Side-chain substitutions in a minibinder against a Piscirickettsiaceae monooxygenase

The starting design is a 92-residue minibinder that rests its first helix against helices of a Piscirickettsiaceae monooxygenase and runs an acidic loop along the neighbouring target loops. All structures and binding changes here come from computation, not experiment.

Target: MRSKPIQLGAMLHITPQLGQSAAQTYQSFTDLVQDLDHLGFDHAWVTEHHFNDMSLTPAPTQIMGHLLAKTERIQVGAAALLVGFHNPIAVAEQLAVLDRLYPRRVLCGFAKGGPFESQNSAFKADKDLSRSRMLEALPAMLELWQEQGACTHHGEHFQWQQLNLQPNAEITAQQLFVASGDAQTIAMAVQNGLGLMAAQFWDFDKIQQQITLYKRHAETYFSKPKPPRMMAARGLFMDRNAAVAKQQALEHIRSFREQKAKHWGKAPGPMAKLQPEEMLERMLCGTPEEVMDKVIHLLHNGVTDLVLNPLTQNHCLRTEQLHWFYNEIWQNLPNHTFAKSMAS

Starting binder: SSSISSAAKAKYLMMVKDNLLALKVLFPKYYNMFAEFVERFLANPSAEMEKEYEELMKEAVEEHGDDEYDDEDGQSLEDLLEDMLKTLMKLL

This is the structural model for those sequences.
């Protein structure tokens, strides 16, 4: 049986604030996830970044294990684990251990790799092979978790003989997502029943195109096709004054672009050409009424898992934003909104 | 290799079909052009057709211009067409 048709999560960056040590940063992050667990969030997500002083998340499965141990009910996932950097057997083992320790509480989003040359070089990841490696690895990992007895695999990238995963796992495709929206990744996701993850600044048309492609592939493979589980992460900043919310969002966009250009060494991509107002429209920023309208729009267009990314990393301020959203927006959503999203 | 199994051939044909479906949904302006090429290729496969495809692809990618989103997270027209070509060449 599927969980609730619509779920609420948070993507929580582990970013040191002024004067914080790494240890203090991990502690305030842990406190926040415990708070969200008590409040009633369905899941929390961590990223994977390497060599990045703005994101202390080089080992997402270890961080997931820590959070799961410190919470009681909330599901915890990676958004996204960079499977192209890792041995798929090792990833399957790590997730299996978490699944046995914390049954039905493990989620995982997968990406083939990241855009940053420093990470690719250090992990000896061939950017040209990363997608084909992920397309082979994910179905093979599902087999390792789900098959009774030993598994043998003979693929282009990976080969193994008679591996019996220990511990066993009860991980299902419903717990898994892919972060890439390319044609072959979506086809693989459909074939294996995986969900999709939308990027933070995809507009509604892009999200809808991805859902449409998934549904069209499902029609070619199955007599009773199902829509995807669709996770969408969105920047969050609410204020009772619309101008204040807009100003905070525009400042965040400016800072984000400066950090991307300065620290991560990427040539300007297509998002660098978007006007700040275009990026603002793709965020949950505004008055509570404006934010509610945007949330309803996402849910009507096939988003099943709304994941909040607070624009501020200040512990007190982002905690306040998440509580405010939960109590004023999430708790007041019209019930039949969810039914329409699942029916289409 | 010089000879592919029946299962491998079926796999590559399905991959071409998946790429054409994505082209139709994501880049409909270019669908007919490449669907017609694929039909001709599958009817009479030839290594010489690779250059014809590359010319069509270069022209379409130049006309389309930059994609709006970061390539790591989405599907570009160029990558889609390149993937389809690589798959077609495996059917030779």
């Amino acid at each position: 049986m599927r969980s609730k048709p619509i779920q609420l999560g948070a993507m929580l960056h582990i970013t040191p604030q002024l004067g914080q040590s790494a240890a203090q940063t991990y502690q305030s992050f842990t406190d926040l996830v415990q708070d969200l667990d008590h409040l009633g969030f369905d899941h929390a997500w961590v990223t994977e970044h390497h060599f990045n002083d703005m994101s202390l998340t080089p080992a997402p499965t270890q961080i997931m294990g820590h959070l799961l141990a410190k919470t009681e009910r909330i599901q915890v996932g990676a958004a996204a684990l960079l499977v192209g950097f890792h041995n798929p057997i090792a990833v399957a083992e790590q997730l299996a251990v978490l699944d046995r320790l914390y049954p039905r509480r493990v989620l995982c989003g997968f990406a083939k790799g990241g855009p940053f040359e420093s990470q690719n070089s250090a992990f000896k990841a061939d950017k040209d092979l990363s997608r084909s490696r992920m397309l082979e690895a994910l179905p093979a990992m599902l087999e390792l978790w789900q098959e009774q007895g030993a598994c043998t695999h003979h693929g282009e990238h990976f080969q193994w003989q008679q591996l019996n995963l220990q511990p066993n796992a009860e991980i299902t495709a419903q717990q898994l997502f892919v972060a890439s929206g390319d044609a072959q990744t979506i086809a693989m996701a459909v074939q294996n029943g995986l969900g999709l993850m939308a990027a933070q600044f995809w507009d509604f048309d892009k999200i809808q195109q991805q859902i449409t492609l998934y549904k069209r592939h499902a029609e070619t493979y199955f007599s009773k096709p199902k829509p995807p589980r669709m996770m969408a992460a969105r920047g969050l900043f609410m204020d009772r004054n619309a101008a204040v919310a807009k100003q905070q969002a525009l400042e965040h966009i400016r800072s984000f672009r400066e950090q991307k250009a300065k620290h991560w060494g990427k040539a300007p991509g297509p998002m660098a050409k978007l006007q700040p107002e275009e990026m603002l429209e793709r965020m949950l920023c505004g008055t509570p009424e404006e934010v509610m309208d945007k949330v309803i729009h996402l849910l009507h267009n096939g988003v099943t898992d709304l994941v909040l990314n607070p624009l501020t990393q200040n512990h007190c301020l982002r905690t306040e934003q998440l509580h405010w959203f939960y109590n004023e927006i999430w708790q007041n959503l019209p019930n039949h909104t969810f039914a329409k999203s699942m029916a289409s | 290799s010089s000879s592919i199994s029946s299962a491998a051939k079926a796999k590559y044909l399905m991959m071409v079909k998946d790429n054409l479906l994505a082209l139709k949904v994501l880049f409909p302006k270019y669908y007919n052009m490449f669907a017609e090429f694929v039909e001709r290729f599958l009817a009479n496969p030839s290594a010489e057709m690779e250059k014809e495809y590359e010319e069509l692809m270069k022209e379409a990618v130049e006309e389309h211009g930059d994609d709006e989103y970061d390539d790591e997270d989405g599907q570009s027209l160029e990558d889609l067409l390149e993937d389809m070509l690589k798959t077609l060449m495996k059917l030779l």

On the binder's first helix, L21, A22 and V25 cover target A183, T212, L213, R216 and H217. In its loop, Y69 lies against target W202, and D73 pairs backbones with target G181. Each round is compared with the reference, meaning the best design so far.

Round 1, V25→M, gives a large loss of predicted affinity. Valine sits against target T212 and L213, whereas the methionine variant cannot be placed reliably. The site may suit a compact side chain better than a long one.

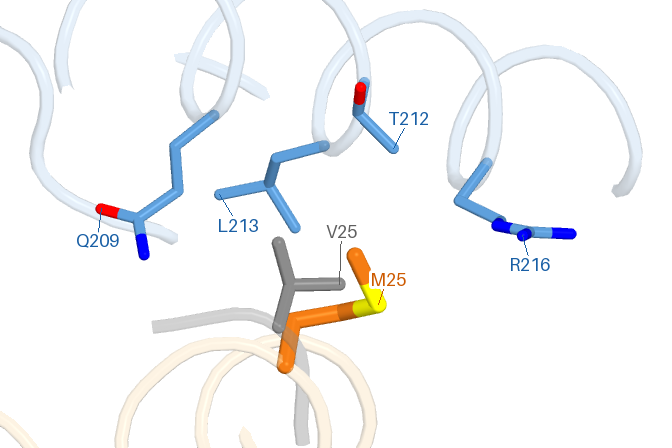
V25→M beside target T212 and L213, with the old side chain gray, the new one orange and target residues blue. These views use one predicted model apiece and draw its polar contacts as dashes; the text follows the consensus of the predictions, so the two can differ.

For round 2, A22→E + V25→L, the prediction is severely impaired binding. No trustworthy pose emerges. Glutamate would bring bulk and charge to where alanine meets target A183 and L213, but leucine could also fit poorly in place of valine.

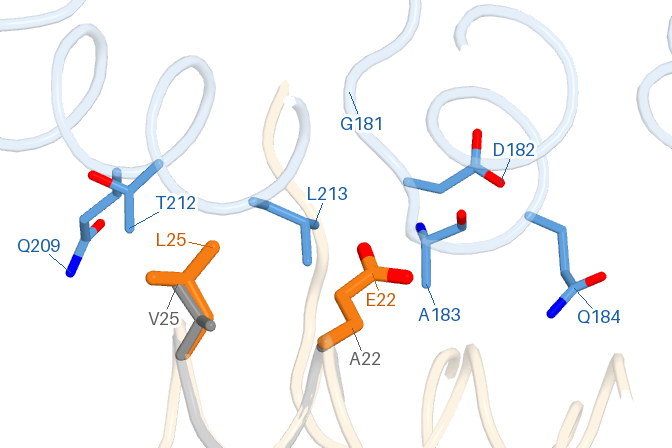
A22→E + V25→L laid onto the earlier pose, near target A183, T212 and L213.

When round 3 introduces E68→I + D83→H, the computed verdict is improvement, and this becomes the reference. In the binder's loop, E68 only grazes target P270, while isoleucine finds a hydrophobic partner in target L274. On the fourth helix, residue 83 trades a salt bridge with target R131 for a hydrogen bond to target Q184, which binder M15 lets go. Binder E72 and D73 also gain salt bridges to target K260 and K112, respectively. Neither substitution can be credited alone.

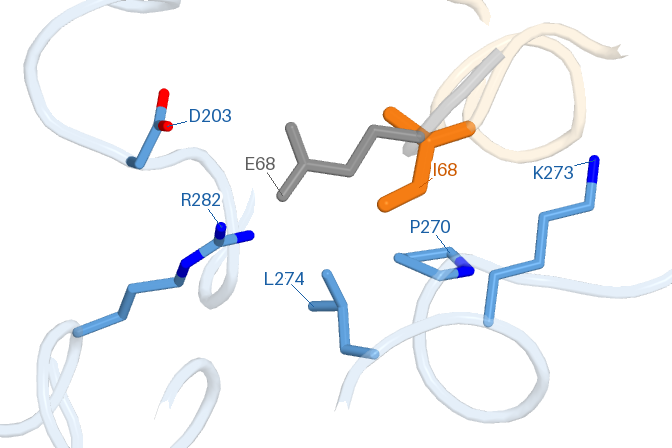
E68→I with target P270, K273 and L274.

Under D71→L in round 4, the modelled interaction is strongly disfavoured. This loop aspartate lies against target W264, G269 and P270, and with leucine there is no dependable pose. Its charge or its influence on loop shape may matter more than added hydrophobic surface.

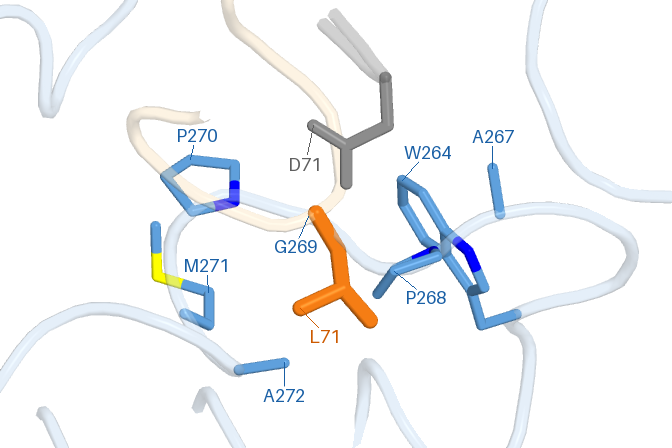
D71→L laid onto the earlier pose, near target W264, G269 and P270.

Consider K24→E + D73→G, round 5. Predicted affinity rises, and both are carried forward. K24, on the binder's first helix, faces the like charge of target R216, and glutamate turns that into a salt bridge. Glycine gives up the aspartate's contacts with target K112 and S180 but keeps the backbone bond to G181, while binder E72 gains a backbone hydrogen bond to target W202. Charge matching and a more pliable loop are both plausible causes.

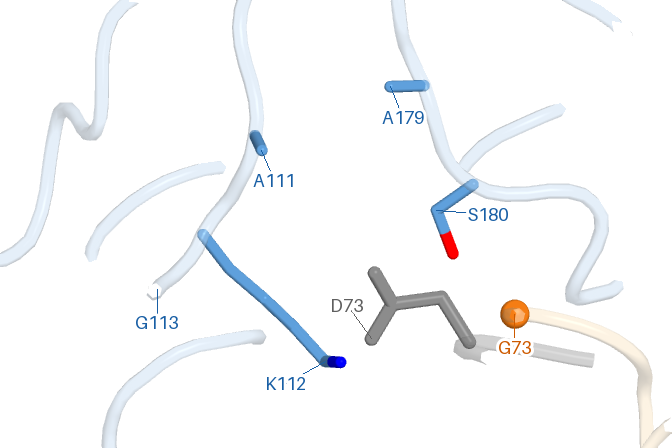
D73→G with target K112 and S180.

The expected consequence of round 6, E72→Q, is roughly preserved binding, so the reference stands. Glutamine loses the salt bridge to target K260 but retains the backbone bond to target W202 and the contact with M271. That bridge appears dispensable.

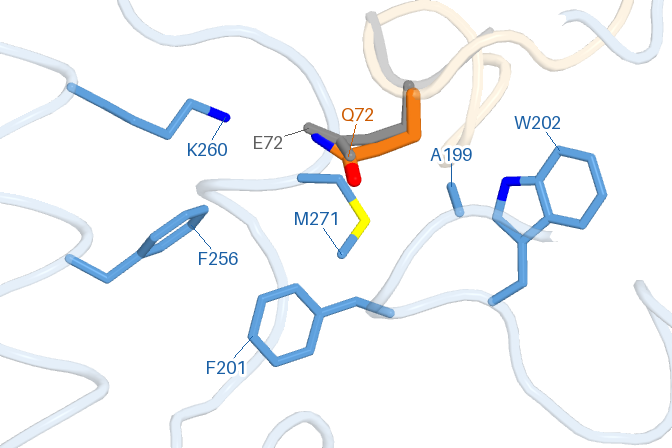
E72→Q with target W202, K260 and M271.

Round 7, M14→Q + H83→D, brings a gain in predicted affinity and a new reference. Methionine on the first helix leans on target T220 and Y221, while glutamine hardly reaches Y221. The restored D83 pairs with target R131 again, and binder M15 recovers its hold on target Q184, although binder D79 loses its own bridge to R131. Either substitution could be responsible.

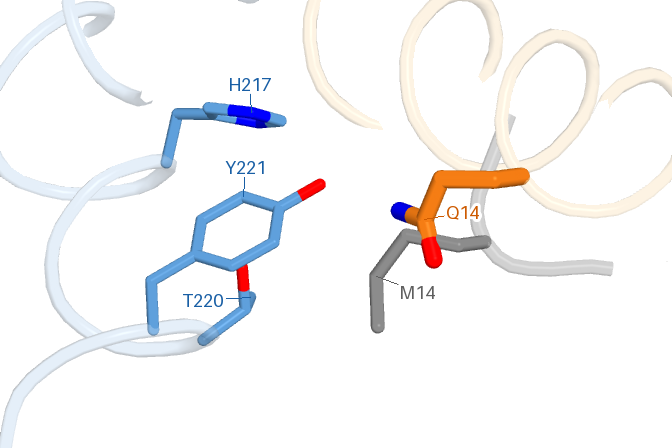
M14→Q with target H217, T220 and Y221.

For round 8, D18→N, the prediction is improved binding, and this first-helix substitution is kept. Asparagine stays against target A187 and H217 and adds packing and a hydrogen bond with target Q184. An amide can donate hydrogen bonds as well as accept them, which probably suits this neutral partner. Binder L21 also reaches target L213, while binder I68 leaves target L274.

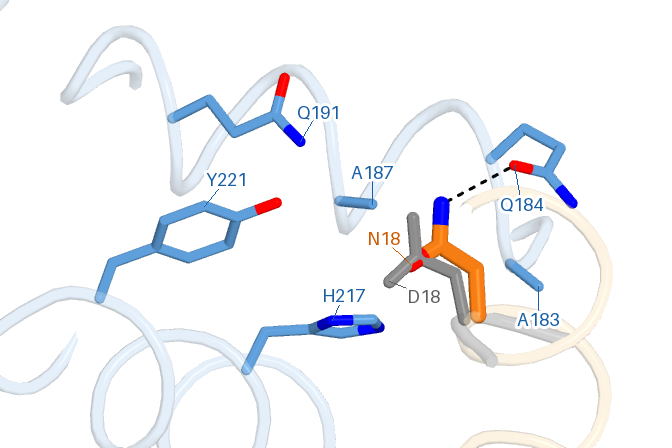
D18→N with target Q184, A187 and H217.

When round 9 introduces L21→F + L80→S, the computed verdict is heavy impairment. Phenylalanine keeps target H217 but exchanges L213 and R216 for T220. Serine drops the fourth-helix leucine's faint contact with target A183, and binder Y69 loses its bond to the target D203 backbone. The ring may fit badly, or serine may destabilize the binder's helix.

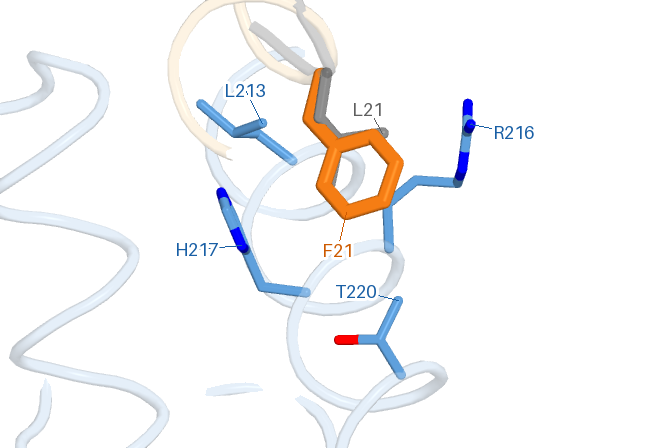
L21→F with target L213, R216, H217 and T220.

Under A22→L + D83→I in round 10, the modelled interaction is sharply disfavoured, and the binder's placement becomes uncertain. Leucine may overfill the space alanine occupies against target A183 and L213, while isoleucine cannot replace the aspartate's salt bridge to target R131. The two effects cannot be separated.

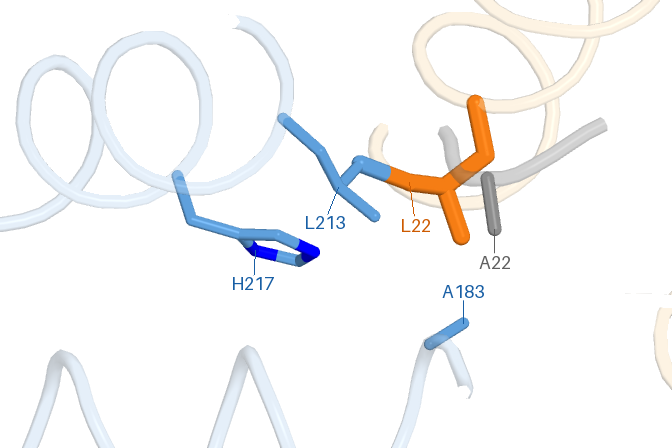
A22→L with target A183, L213 and H217.

Consider E72→M + L80→W, round 11. Predicted affinity falls far below the reference, and the pose shifts. Residue 72 leaves target W202, K260 and M271 for A179 and A199, while tryptophan presses on target D182 and A183, where leucine only brushes the latter. Binder K11 gains a salt bridge to target E156, but binder D66 loses one to target K273, and binder Y69 loses its W202 contact and D203 backbone bond. The bulky tryptophan may push the binder out of position, though methionine could contribute.

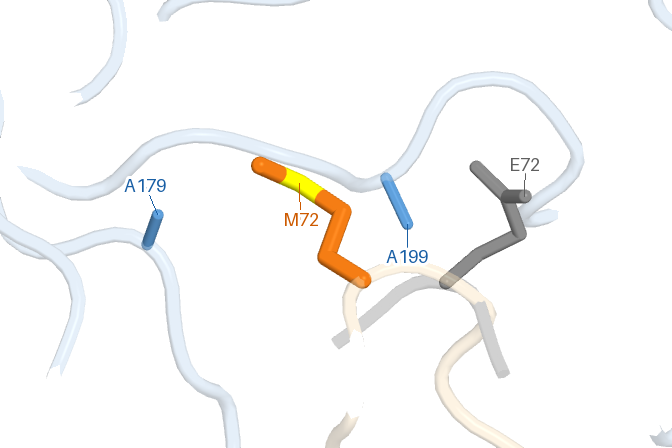
E72→M with target A179 and A199, the old binder laid onto the new pose.

The expected consequence of round 12, M15→K + N18→D, is weakened binding. Lysine still touches target Q184, but both binder positions lose their hydrogen bonds to it, and binder L21 slips off target L213. A new bond from D18 to target Y221 apparently does not compensate. This agrees with round 8, although the lysine's share is unknown.

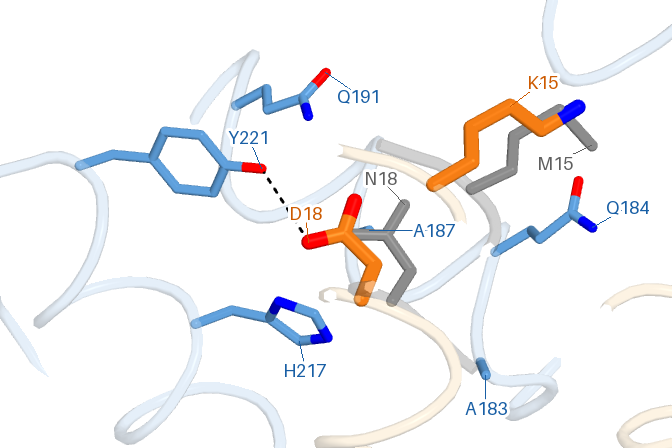
M15→K + N18→D with target Q184, H217 and Y221.

Round 13, E72→D, leaves predicted affinity about level and is not carried forward. The shorter acid loses the salt bridge to target K260 while keeping the backbone bond to target W202 and the packing on M271. As with glutamine, the retained contacts seem to be enough.

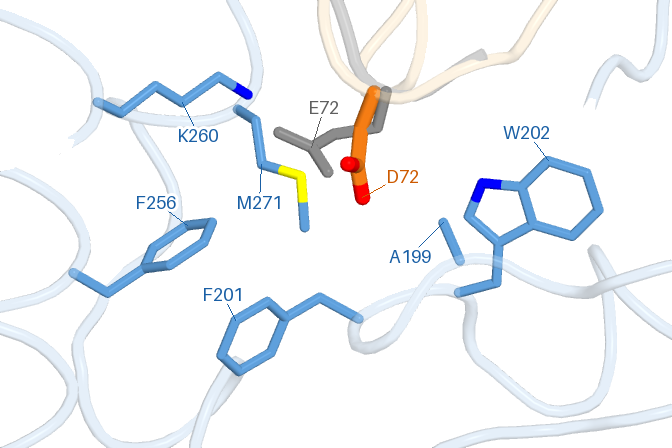
E72→D with target W202, K260 and M271.

For round 14, G74→W + L80→F, the prediction is impaired binding. Tryptophan in the loop settles against target W202 and K206, which glycine scarcely reaches, while phenylalanine makes no more of target A183 than leucine does. Binder Y69 picks up target P270 but loses W202 and both hydrogen bonds to D203. The tryptophan may be competing with that tyrosine for the same surface.

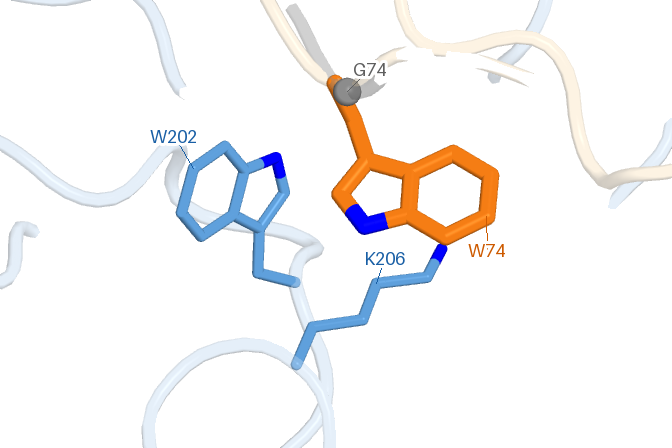
G74→W with target W202 and K206.

When round 15 introduces A22→E + D71→A, the computed verdict is severe impairment, with no reliable pose to inspect. Glutamate would again put a charge against target A183 and L213. Alanine removes the carboxylate through which D71, lying on target G269 and P270, now pairs with target K260. Either substitution might be enough to explain the loss.

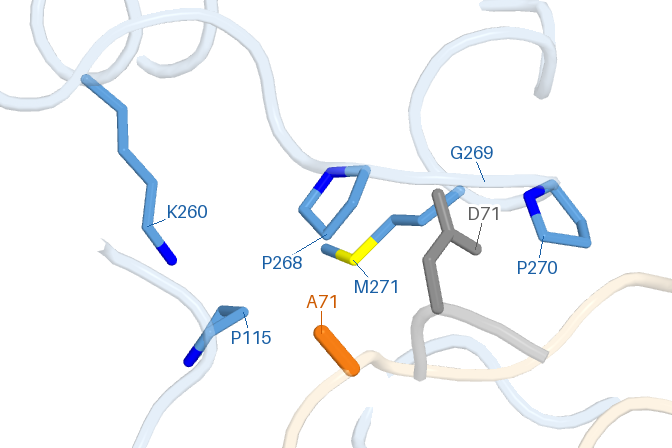
D71→A with target K260, G269 and P270.

The best design is the reference from round 8, which carries M14→Q + D18→N + K24→E + E68→I + D73→G. It is predicted to bind far better than the start, and its interface is modelled with confidence.

Final binder: SSSISSAAKAKYLQMVKNNLLALEVLFPKYYNMFAEFVERFLANPSAEMEKEYEELMKEAVEEHGDDIYDDEGGQSLEDLLEDMLKTLMKLL

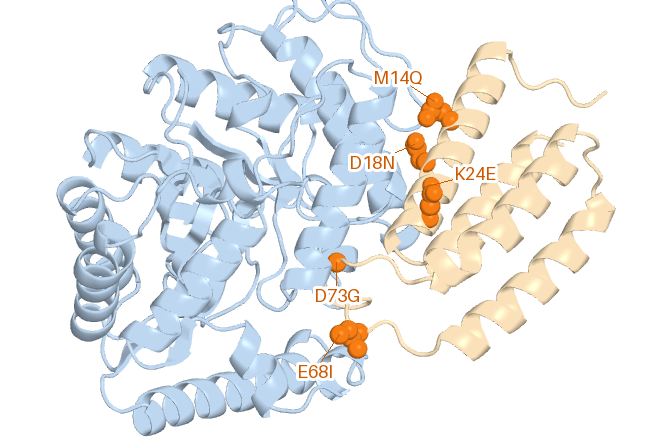
The final complex, with the target pale blue, the binder pale orange and the side chains that differ from the start as orange spheres.

Against this target, the predictions favour a first helix with modestly sized hydrophobic side chains, L21, A22 and V25, gathered around target L213. Beside them, they favour an amide at binder position 18, joining N19 and the M15 backbone in hydrogen bonding to target Q184. The best design also meets the target's positive charges with acids: binder E24 with target R216, D66 with K273, D71 with K260 and D83 with R131, although none of these bridges is isolated as a cause.

In the binder's loop, the favoured arrangement keeps Y69 against target W202 and bonded to D203, with backbone bonds from position 72 to target W202 and from G73 to target G181. Position 72 accepts glutamate, glutamine or aspartate about equally. The predictions argue most directly against methionine at binder position 25 and leucine at 71. On the weaker evidence of paired substitutions, they also discourage extra bulk or charge at 22 and large aromatic side chains at 21, 74 and 80.